# Designing a minibinder against riboflavin synthase

How can a small protein grip a helical surface where nonpolar side chains lie among charged ones? Burying the former is generally favorable, but burying the latter means replacing the water around them. That is the problem posed by this site on riboflavin synthase from Gammaproteobacteria.

Target sequence: MKKIGIVDTAYSRVDMATVILNQFESQQRADCQPIELVRTTVPGHKELAVGALKLMEEQQCDVCIVLGWVGTKDSDHTSAHEAALAIAMAKVKVSRHILECFVFESHHDESELVEISKNRAKAHLNSALLLASDKEGYAVPSSIGDREGEPNAPVLECSQ

Starting binder, 83 residues: MDSAEIVLEGQLLLLRELKKHKGVDKKAVDEIIKEAEEAEEKMDSGFTERVYSIMSELKEVLEKNRGVKLPPEFQEVVDIILS

This is the structural model for those sequences.
């Protein structure tokens, strides 16, 4: 059983972890290796890397998605940078993928935050699913559906 | 383990990787490694401040060694440190 860990913080304004869980349940994953999603919530940005490592160590997660919400204060940006650094160091420590999904309020109009957050969360789920499958030697490129019904370039260009 | 401990462990891994490369001043790197190992052993109330001090020294070494080709996971760390 492959496992994808999801780590979020207690103060996110959009519940991206729930978006990921709902998207996963709505997907039809015929002929795919079974995958389990495991969620944990940590107090803040500084704990995101710790949460990911704990999921990998205690729950045997093969891939983790770290969800960050960065407010507009200078202290929020500082804590996000510290989190990014700790996450990068954790990647060096573990030979496993930790995907970062950070939404910065200052980068977007208030009216766009919900849609941007949902789209990014779903994109990170897709990446995590591919990485979890590829880690078992099973590759499900995002272009599989395109090959079956599309006029685009040959899949060989997309699949390697 | 807290985030400062994760950062220190990563600093050590990066410093040890740098030592493998021919053009790197190994003595300068060893001095920083020794400092990091002492911080890891003590883990006293000044631990976080020492990790940041080590980061400043590591940044200087990385700037002097921008030509060193590192494995991709280490390069991501370097990019964040130097950004």

Every structure and binding outcome here is computed, not measured. Each variant is made from and compared with the working design, the best so far.

## 1. Glu76Ile

What happens when Glu76Ile removes a charge from binder helix 4? Predicted affinity is lower. Glu76 forms a salt bridge with target Lys91, though it also lies near the like-charged Glu100. The variant has no reliable pose, suggesting that the bridge outweighs the repulsion.

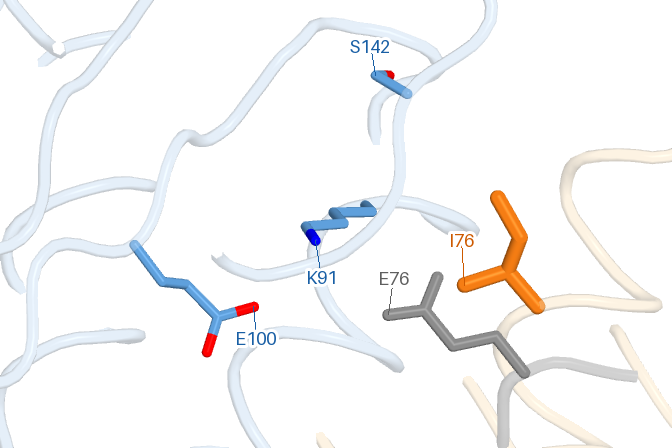
Glu76Ile beside target Lys91, Glu100 and Ser142, with the old side chain gray, the new one orange and target residues blue. Each close-up shows one of several predicted models, with close polar atoms joined by dashes; only those that persist from model to model count as bonds in the text.

## 2. Phe74Lys

How does Phe74Lys, also in helix 4, fare? The variant is predicted to bind worse. Phe74 rests against target Val92, whereas the lysine variant cannot be placed with confidence. A charged chain is probably a poor replacement for a ring at this nonpolar contact.

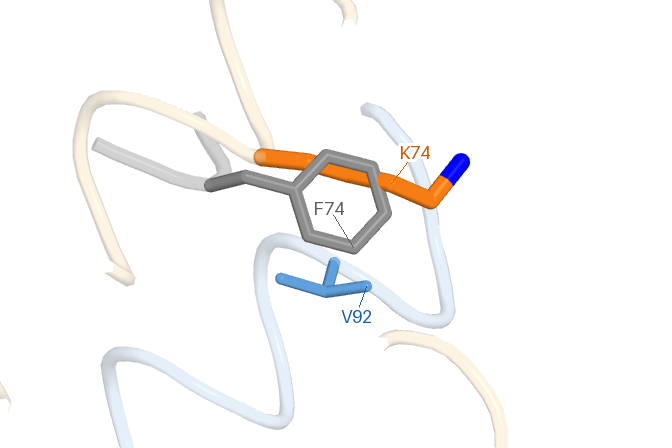
Phe74Lys beside target Val92.

## 3. Glu76Gln and Ser83Gln

What do Glu76Gln and Ser83Gln do together? They give lower predicted affinity. Ser83, at the binder's tail, only grazes target His81. Gln76 keeps glutamate's shape but lacks the charge that pairs with target Lys91. The pose is uncertain, and either substitution could be responsible.

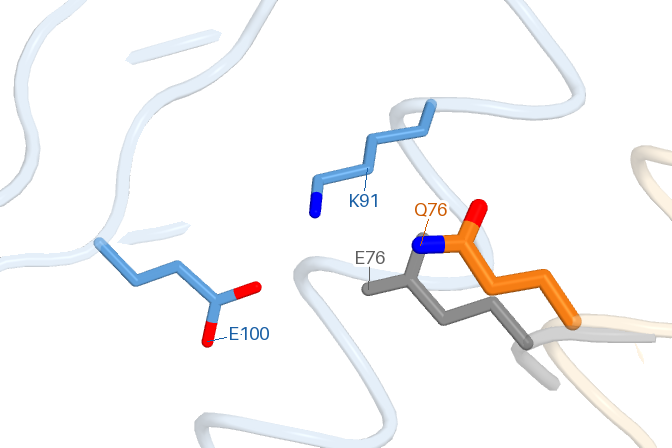
Glu76Gln beside target Lys91 and Glu100.

## 4. Asp2Pro and Ser3His

What follows from Asp2Pro and Ser3His, at the start of helix 1? Predicted affinity is much higher, and this becomes the working design. Pro2 packs against target Val50, which Asp2 hardly reaches. His3 keeps serine's contact with target Lys46, adds a hydrogen bond to its backbone and touches Glu82.

Elsewhere, binder Val7 shifts from target Ala86 to Met89, Ile6 loses Met89 and Ala90, and Ile80 gains packing and a backbone hydrogen bond with target His81. Both substitutions plausibly help seat the helix, but their shares cannot be separated.

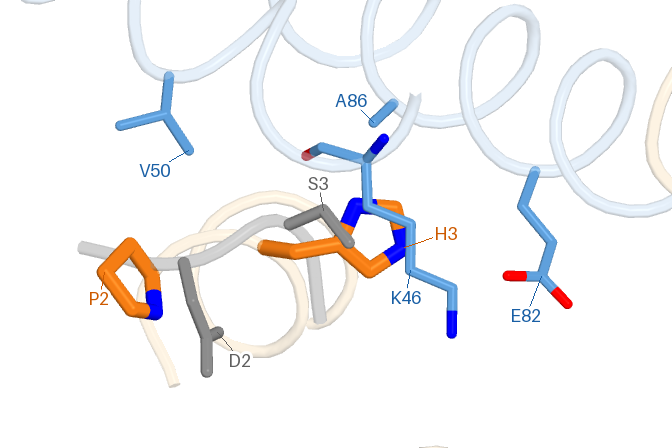
Ser3His and Asp2Pro with target Lys46, Val50, Glu82 and Ala86.

## 5. Leu13Ile

Does Leu13Ile, a swap of isomers in helix 1, matter? The variant is predicted to bind far worse. Both side chains touch target Val92 and Lys93, yet binder Ile80 loses packing with target His81 and Ala84, and binder Ile81 loses Leu85. Branching nearer the backbone may shift how the whole binder sits.

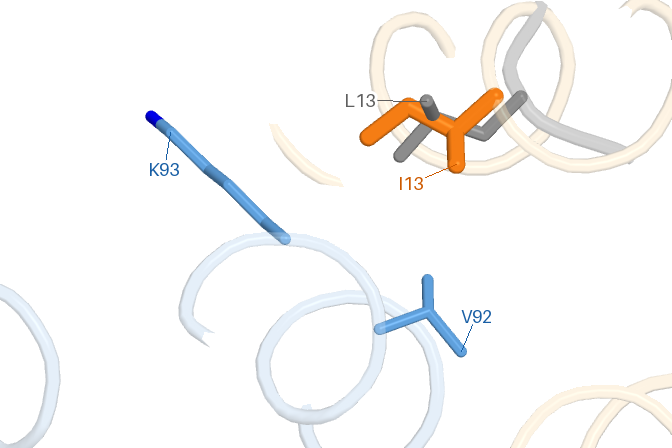
Leu13Ile beside target Val92 and Lys93.

## 6. Gly10Ile and Ser83Tyr

How does the binder respond to Gly10Ile with Ser83Tyr? Its predicted affinity is much lower. Gly10, in helix 1, skims target Met89, and Ser83 now hydrogen-bonds to target His81. No dependable pose emerges, and added bulk at either position could be the cause.

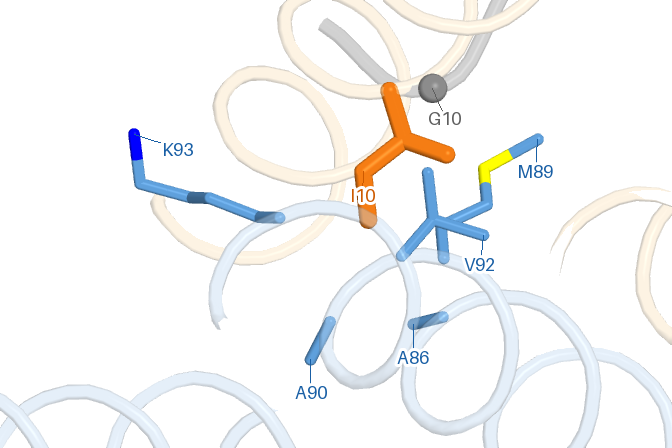
Gly10Ile among target Ala86, Met89, Ala90, Val92 and Lys93.

## 7. His3Arg and Ile81Val

What about His3Arg together with Ile81Val? This pair is predicted to bind much worse, with no trustworthy pose. Arginine puts a positive charge where histidine bonds to the backbone of target Lys46. Valine shortens a helix 4 side chain that touches target Leu85. Either might cost binding.

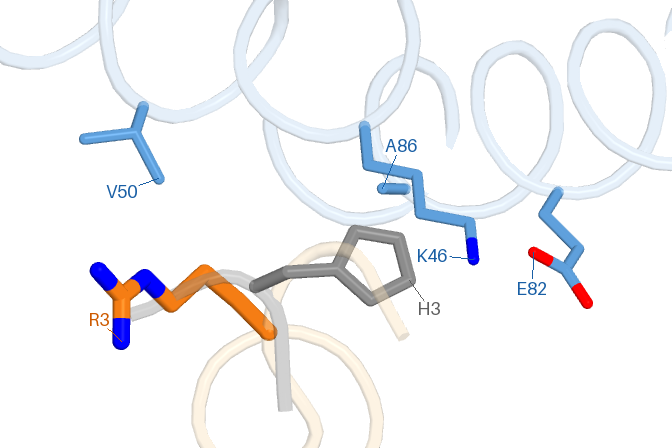
His3Arg near target Lys46, Val50, Glu82 and Ala86.

## 8. Glu9Pro and Ile80Arg

Where do Glu9Pro and Ile80Arg lead? Predicted affinity is far lower, and the binder's placement is unresolved. Proline removes a salt bridge to target Lys93 and may distort helix 1. Arginine brings charge to where Ile80 covers target His81, Ala84 and Leu85. Neither is tested alone.

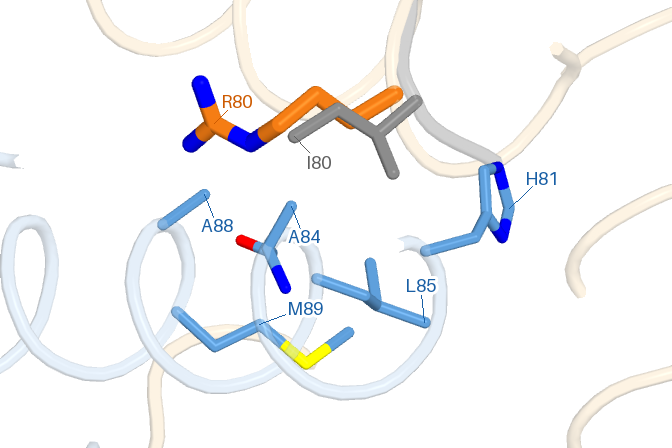
Ile80Arg, with the variant laid onto the earlier pose, near target His81, Ala84, Leu85, Ala88 and Met89.

## 9. Phe74Arg

What is the effect of Phe74Arg? The variant is predicted to bind much worse. As with lysine, a convincing pose is lacking. Arginine's flat but charged tip apparently cannot replace the ring against target Val92, and the binder's own packing may also suffer.

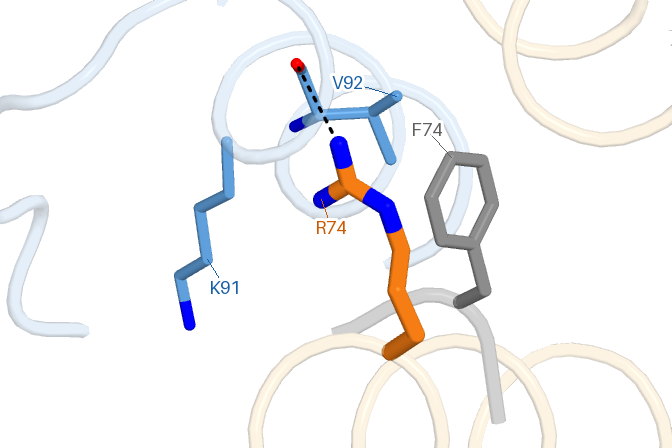
Phe74Arg near target Lys91 and Val92.

## 10. Val77Trp

How does Val77Trp, in helix 4, compare? Its predicted affinity is far lower. Valine fits against target Ala88 and Met89, while tryptophan yields no credible pose. The space probably cannot hold so large a ring.

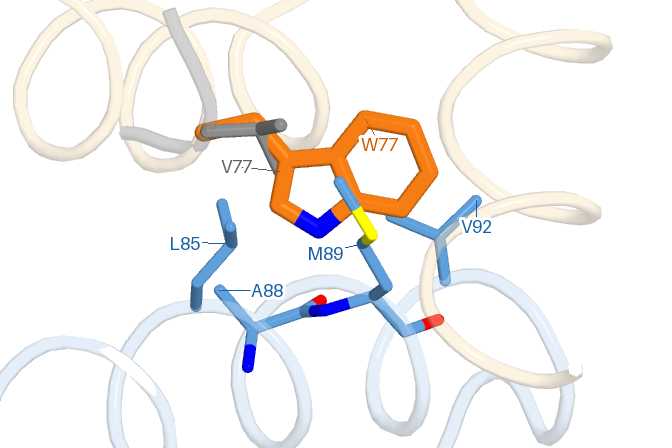
Val77Trp near target Leu85, Ala88, Met89 and Val92.

## 11. Gly10Ser

What does Gly10Ser do by itself? The binder is predicted to bind far worse, and its pose becomes uncertain. Glycine's faint contact with target Met89 may reflect helices lying too close for any side chain, which would also fit the Gly10Ile result.

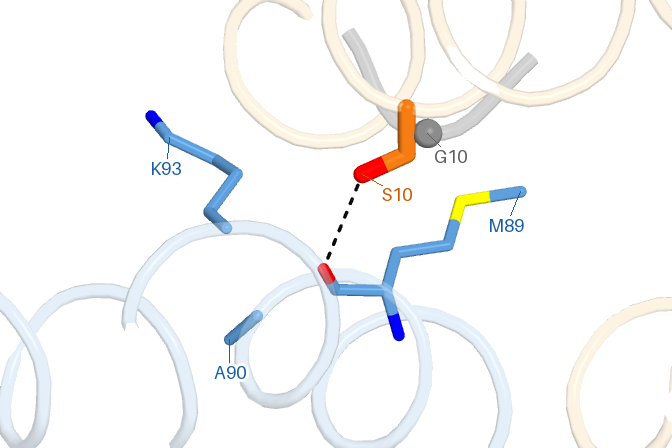
Gly10Ser near target Met89, Ala90 and Lys93.

## 12. Gln11Glu and Glu73Lys

What comes of Gln11Glu in helix 1 with Glu73Lys in helix 4? Predicted affinity is higher, and both carry into the working design. Position 11 still only brushes target Met89, and Lys73 touches Val92 as glutamate does. Binder Tyr52 regains a hydrogen bond to target Glu82 seen in the starting design. These contacts do not clearly explain the gain or assign it to either substitution.

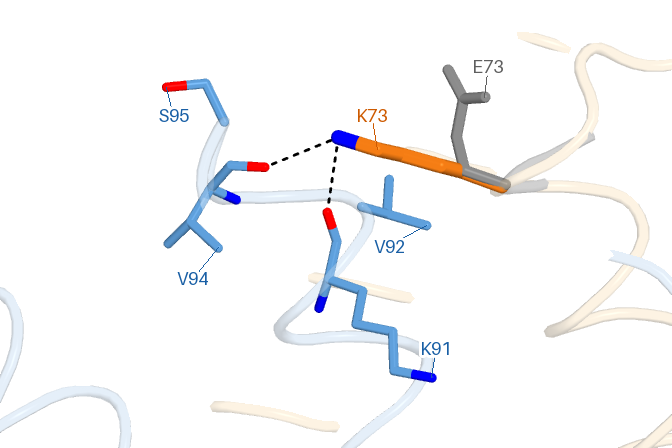
Glu73Lys, with the old binder laid onto the new pose, near target Lys91, Val92, Val94 and Ser95.

## 13. Lys59Arg

Does Lys59Arg, in helix 3, make a difference? Predicted affinity is about the same, so Lys59 stays. Neither residue holds a lasting contact with the target. The bond from binder Tyr52 to target Glu82 disappears, suggesting that it counts for little.

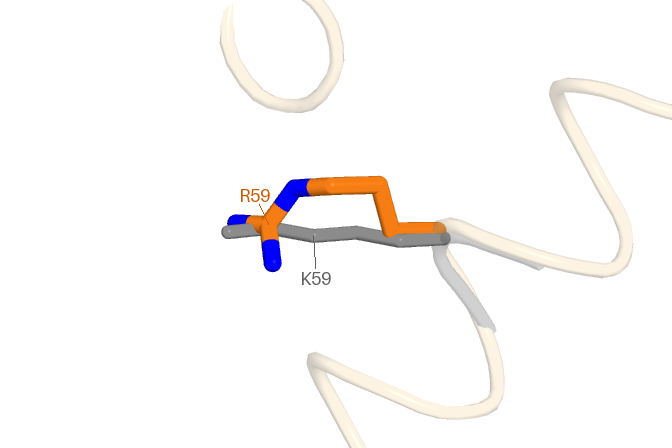
Lys59Arg, with no target residue close enough to be drawn.

## 14. Glu76His and Ile81Val

What results from combining Glu76His with Ile81Val? The variant is predicted to bind much worse. His76 keeps glutamate's contact with target Ala88 but loses the Lys91 salt bridge. Val81 scarcely reaches target Leu85 and Met89. Packing also shifts elsewhere, with binder Leu13 leaving target Val92. The lost bridge fits the earlier results at position 76, though the shorter valine may contribute.

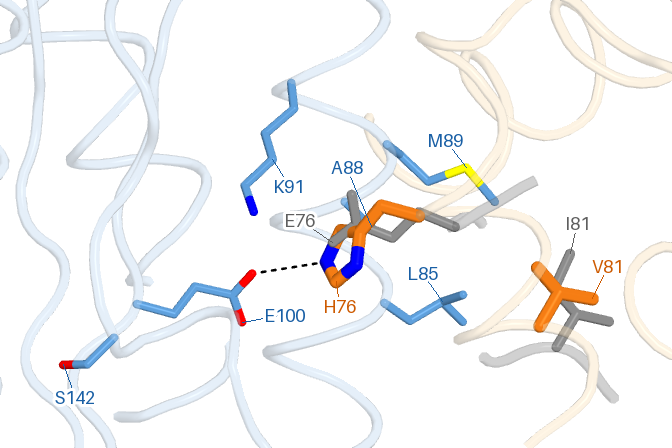
Glu76His and Ile81Val with target Leu85, Ala88, Met89, Lys91 and Glu100.

## 15. Ile81Met

How does Ile81Met perform? It is predicted to bind better and joins the working design. Met81 retains the contact with target Leu85, and binder Met55, in helix 3, now packs there too, while Tyr52 loses its bond to target Glu82. A longer, flexible chain may close around Leu85 more snugly, consistent with the poor showing of both Val81 variants.

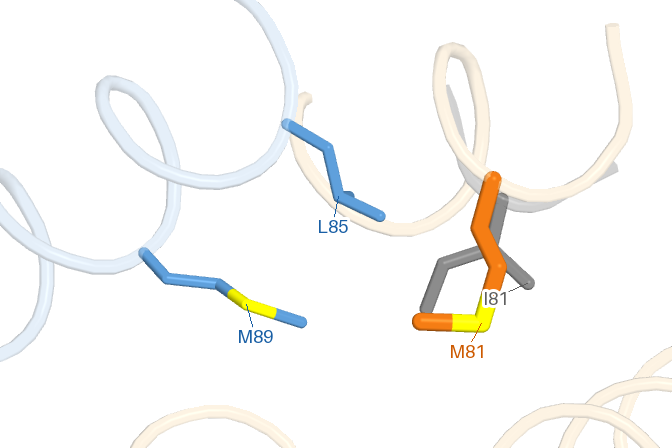
Ile81Met beside target Leu85 and Met89.

## 16. Val7Trp and Leu13Asp

What do Val7Trp and Leu13Asp bring to helix 1? Predicted affinity is much lower. Trp7 spreads beyond target Met89 to Glu82, Leu85 and Ala86, but Asp13 gives up Lys93 and hardly touches Val92. Binder His3 also loses its hydrogen bond to target Lys46. Wider contact at one position does not ensure a better fit, and either substitution may be at fault.

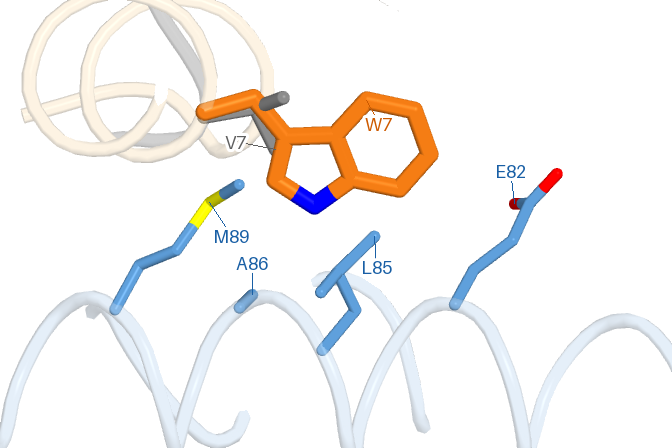
Val7Trp among target Glu82, Leu85, Ala86 and Met89.

## 17. Glu11Pro and Lys73Ile

How do Glu11Pro and Lys73Ile affect the binder? It is predicted to bind far worse, without a settled pose. Glu11 has little contact with target Met89, but proline there could kink helix 1. Isoleucine also replaces a long polar chain against target Val92, so the cause remains open.

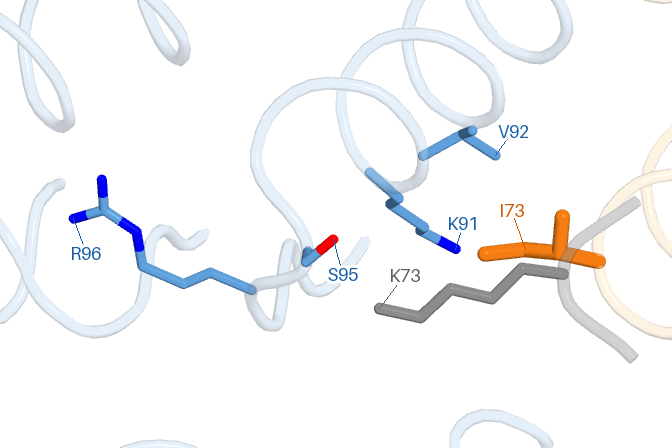
Lys73Ile near target Lys91, Val92, Ser95 and Arg96.

## 18. His3Tyr and Leu13Glu

What happens with His3Tyr and Leu13Glu? The pair has much lower predicted affinity. Tyr3 packs against target Lys46, Glu82 and Ala86, and its backbone hydrogen bond goes to Glu82 instead of Lys46. Glu13 keeps target Val92 but loses Lys93, despite their opposite charges. Leucine's shape seems to matter, although tyrosine may share the blame.

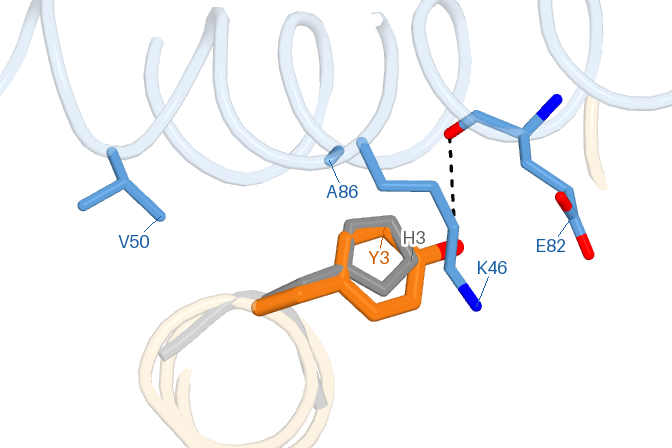
His3Tyr near target Lys46, Val50, Glu82 and Ala86.

## What this target wants

The best design is variant 15, carrying Asp2Pro, Ser3His, Gln11Glu, Glu73Lys and Ile81Met. Its interface is modelled with confidence, and its predicted affinity is far higher than the starting binder's.

Final sequence: MPHAEIVLEGELLLLRELKKHKGVDKKAVDEIIKEAEEAEEKMDSGFTERVYSIMSELKEVLEKNRGVKLPPKFQEVVDIMLS

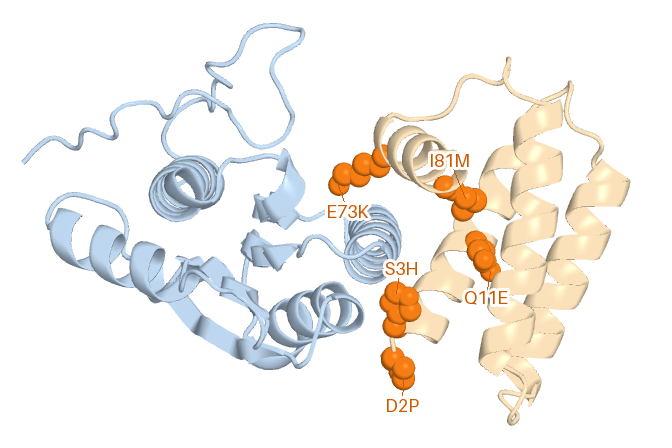
The final complex, with the target pale blue, the binder pale orange and side chains that differ from the start as orange spheres.

The predictions favor closely fitted nonpolar side chains along the target's helices. In binder helix 1, Ile6 covers target Ala49, Val50, Leu53 and Ala86, Val7 meets Met89, and Leu13 meets Val92 and Lys93. Binder Phe74 rests on target Val92, compact Val77 fits Ala88 and Met89, and Met55, Ile80 and Met81 gather around Leu85.

The favored polar contacts are salt bridges from binder Glu76 to target Lys91 and Glu9 to Lys93, plus hydrogen bonds from His3 to the Lys46 backbone and from Ile80 and Ser83 to His81. Pro2 with His3, and Glu11 with Lys73, are supported as pairs.

The predictions argue against adding a side chain at binder position 10, replacing Leu13 even with its isomer, putting positive charge at 74, placing a large ring at 77 or removing the acid at 76. On the weaker evidence of paired substitutions, they also discourage proline in the middle of helix 1, charge at 80 and a shorter side chain at 81.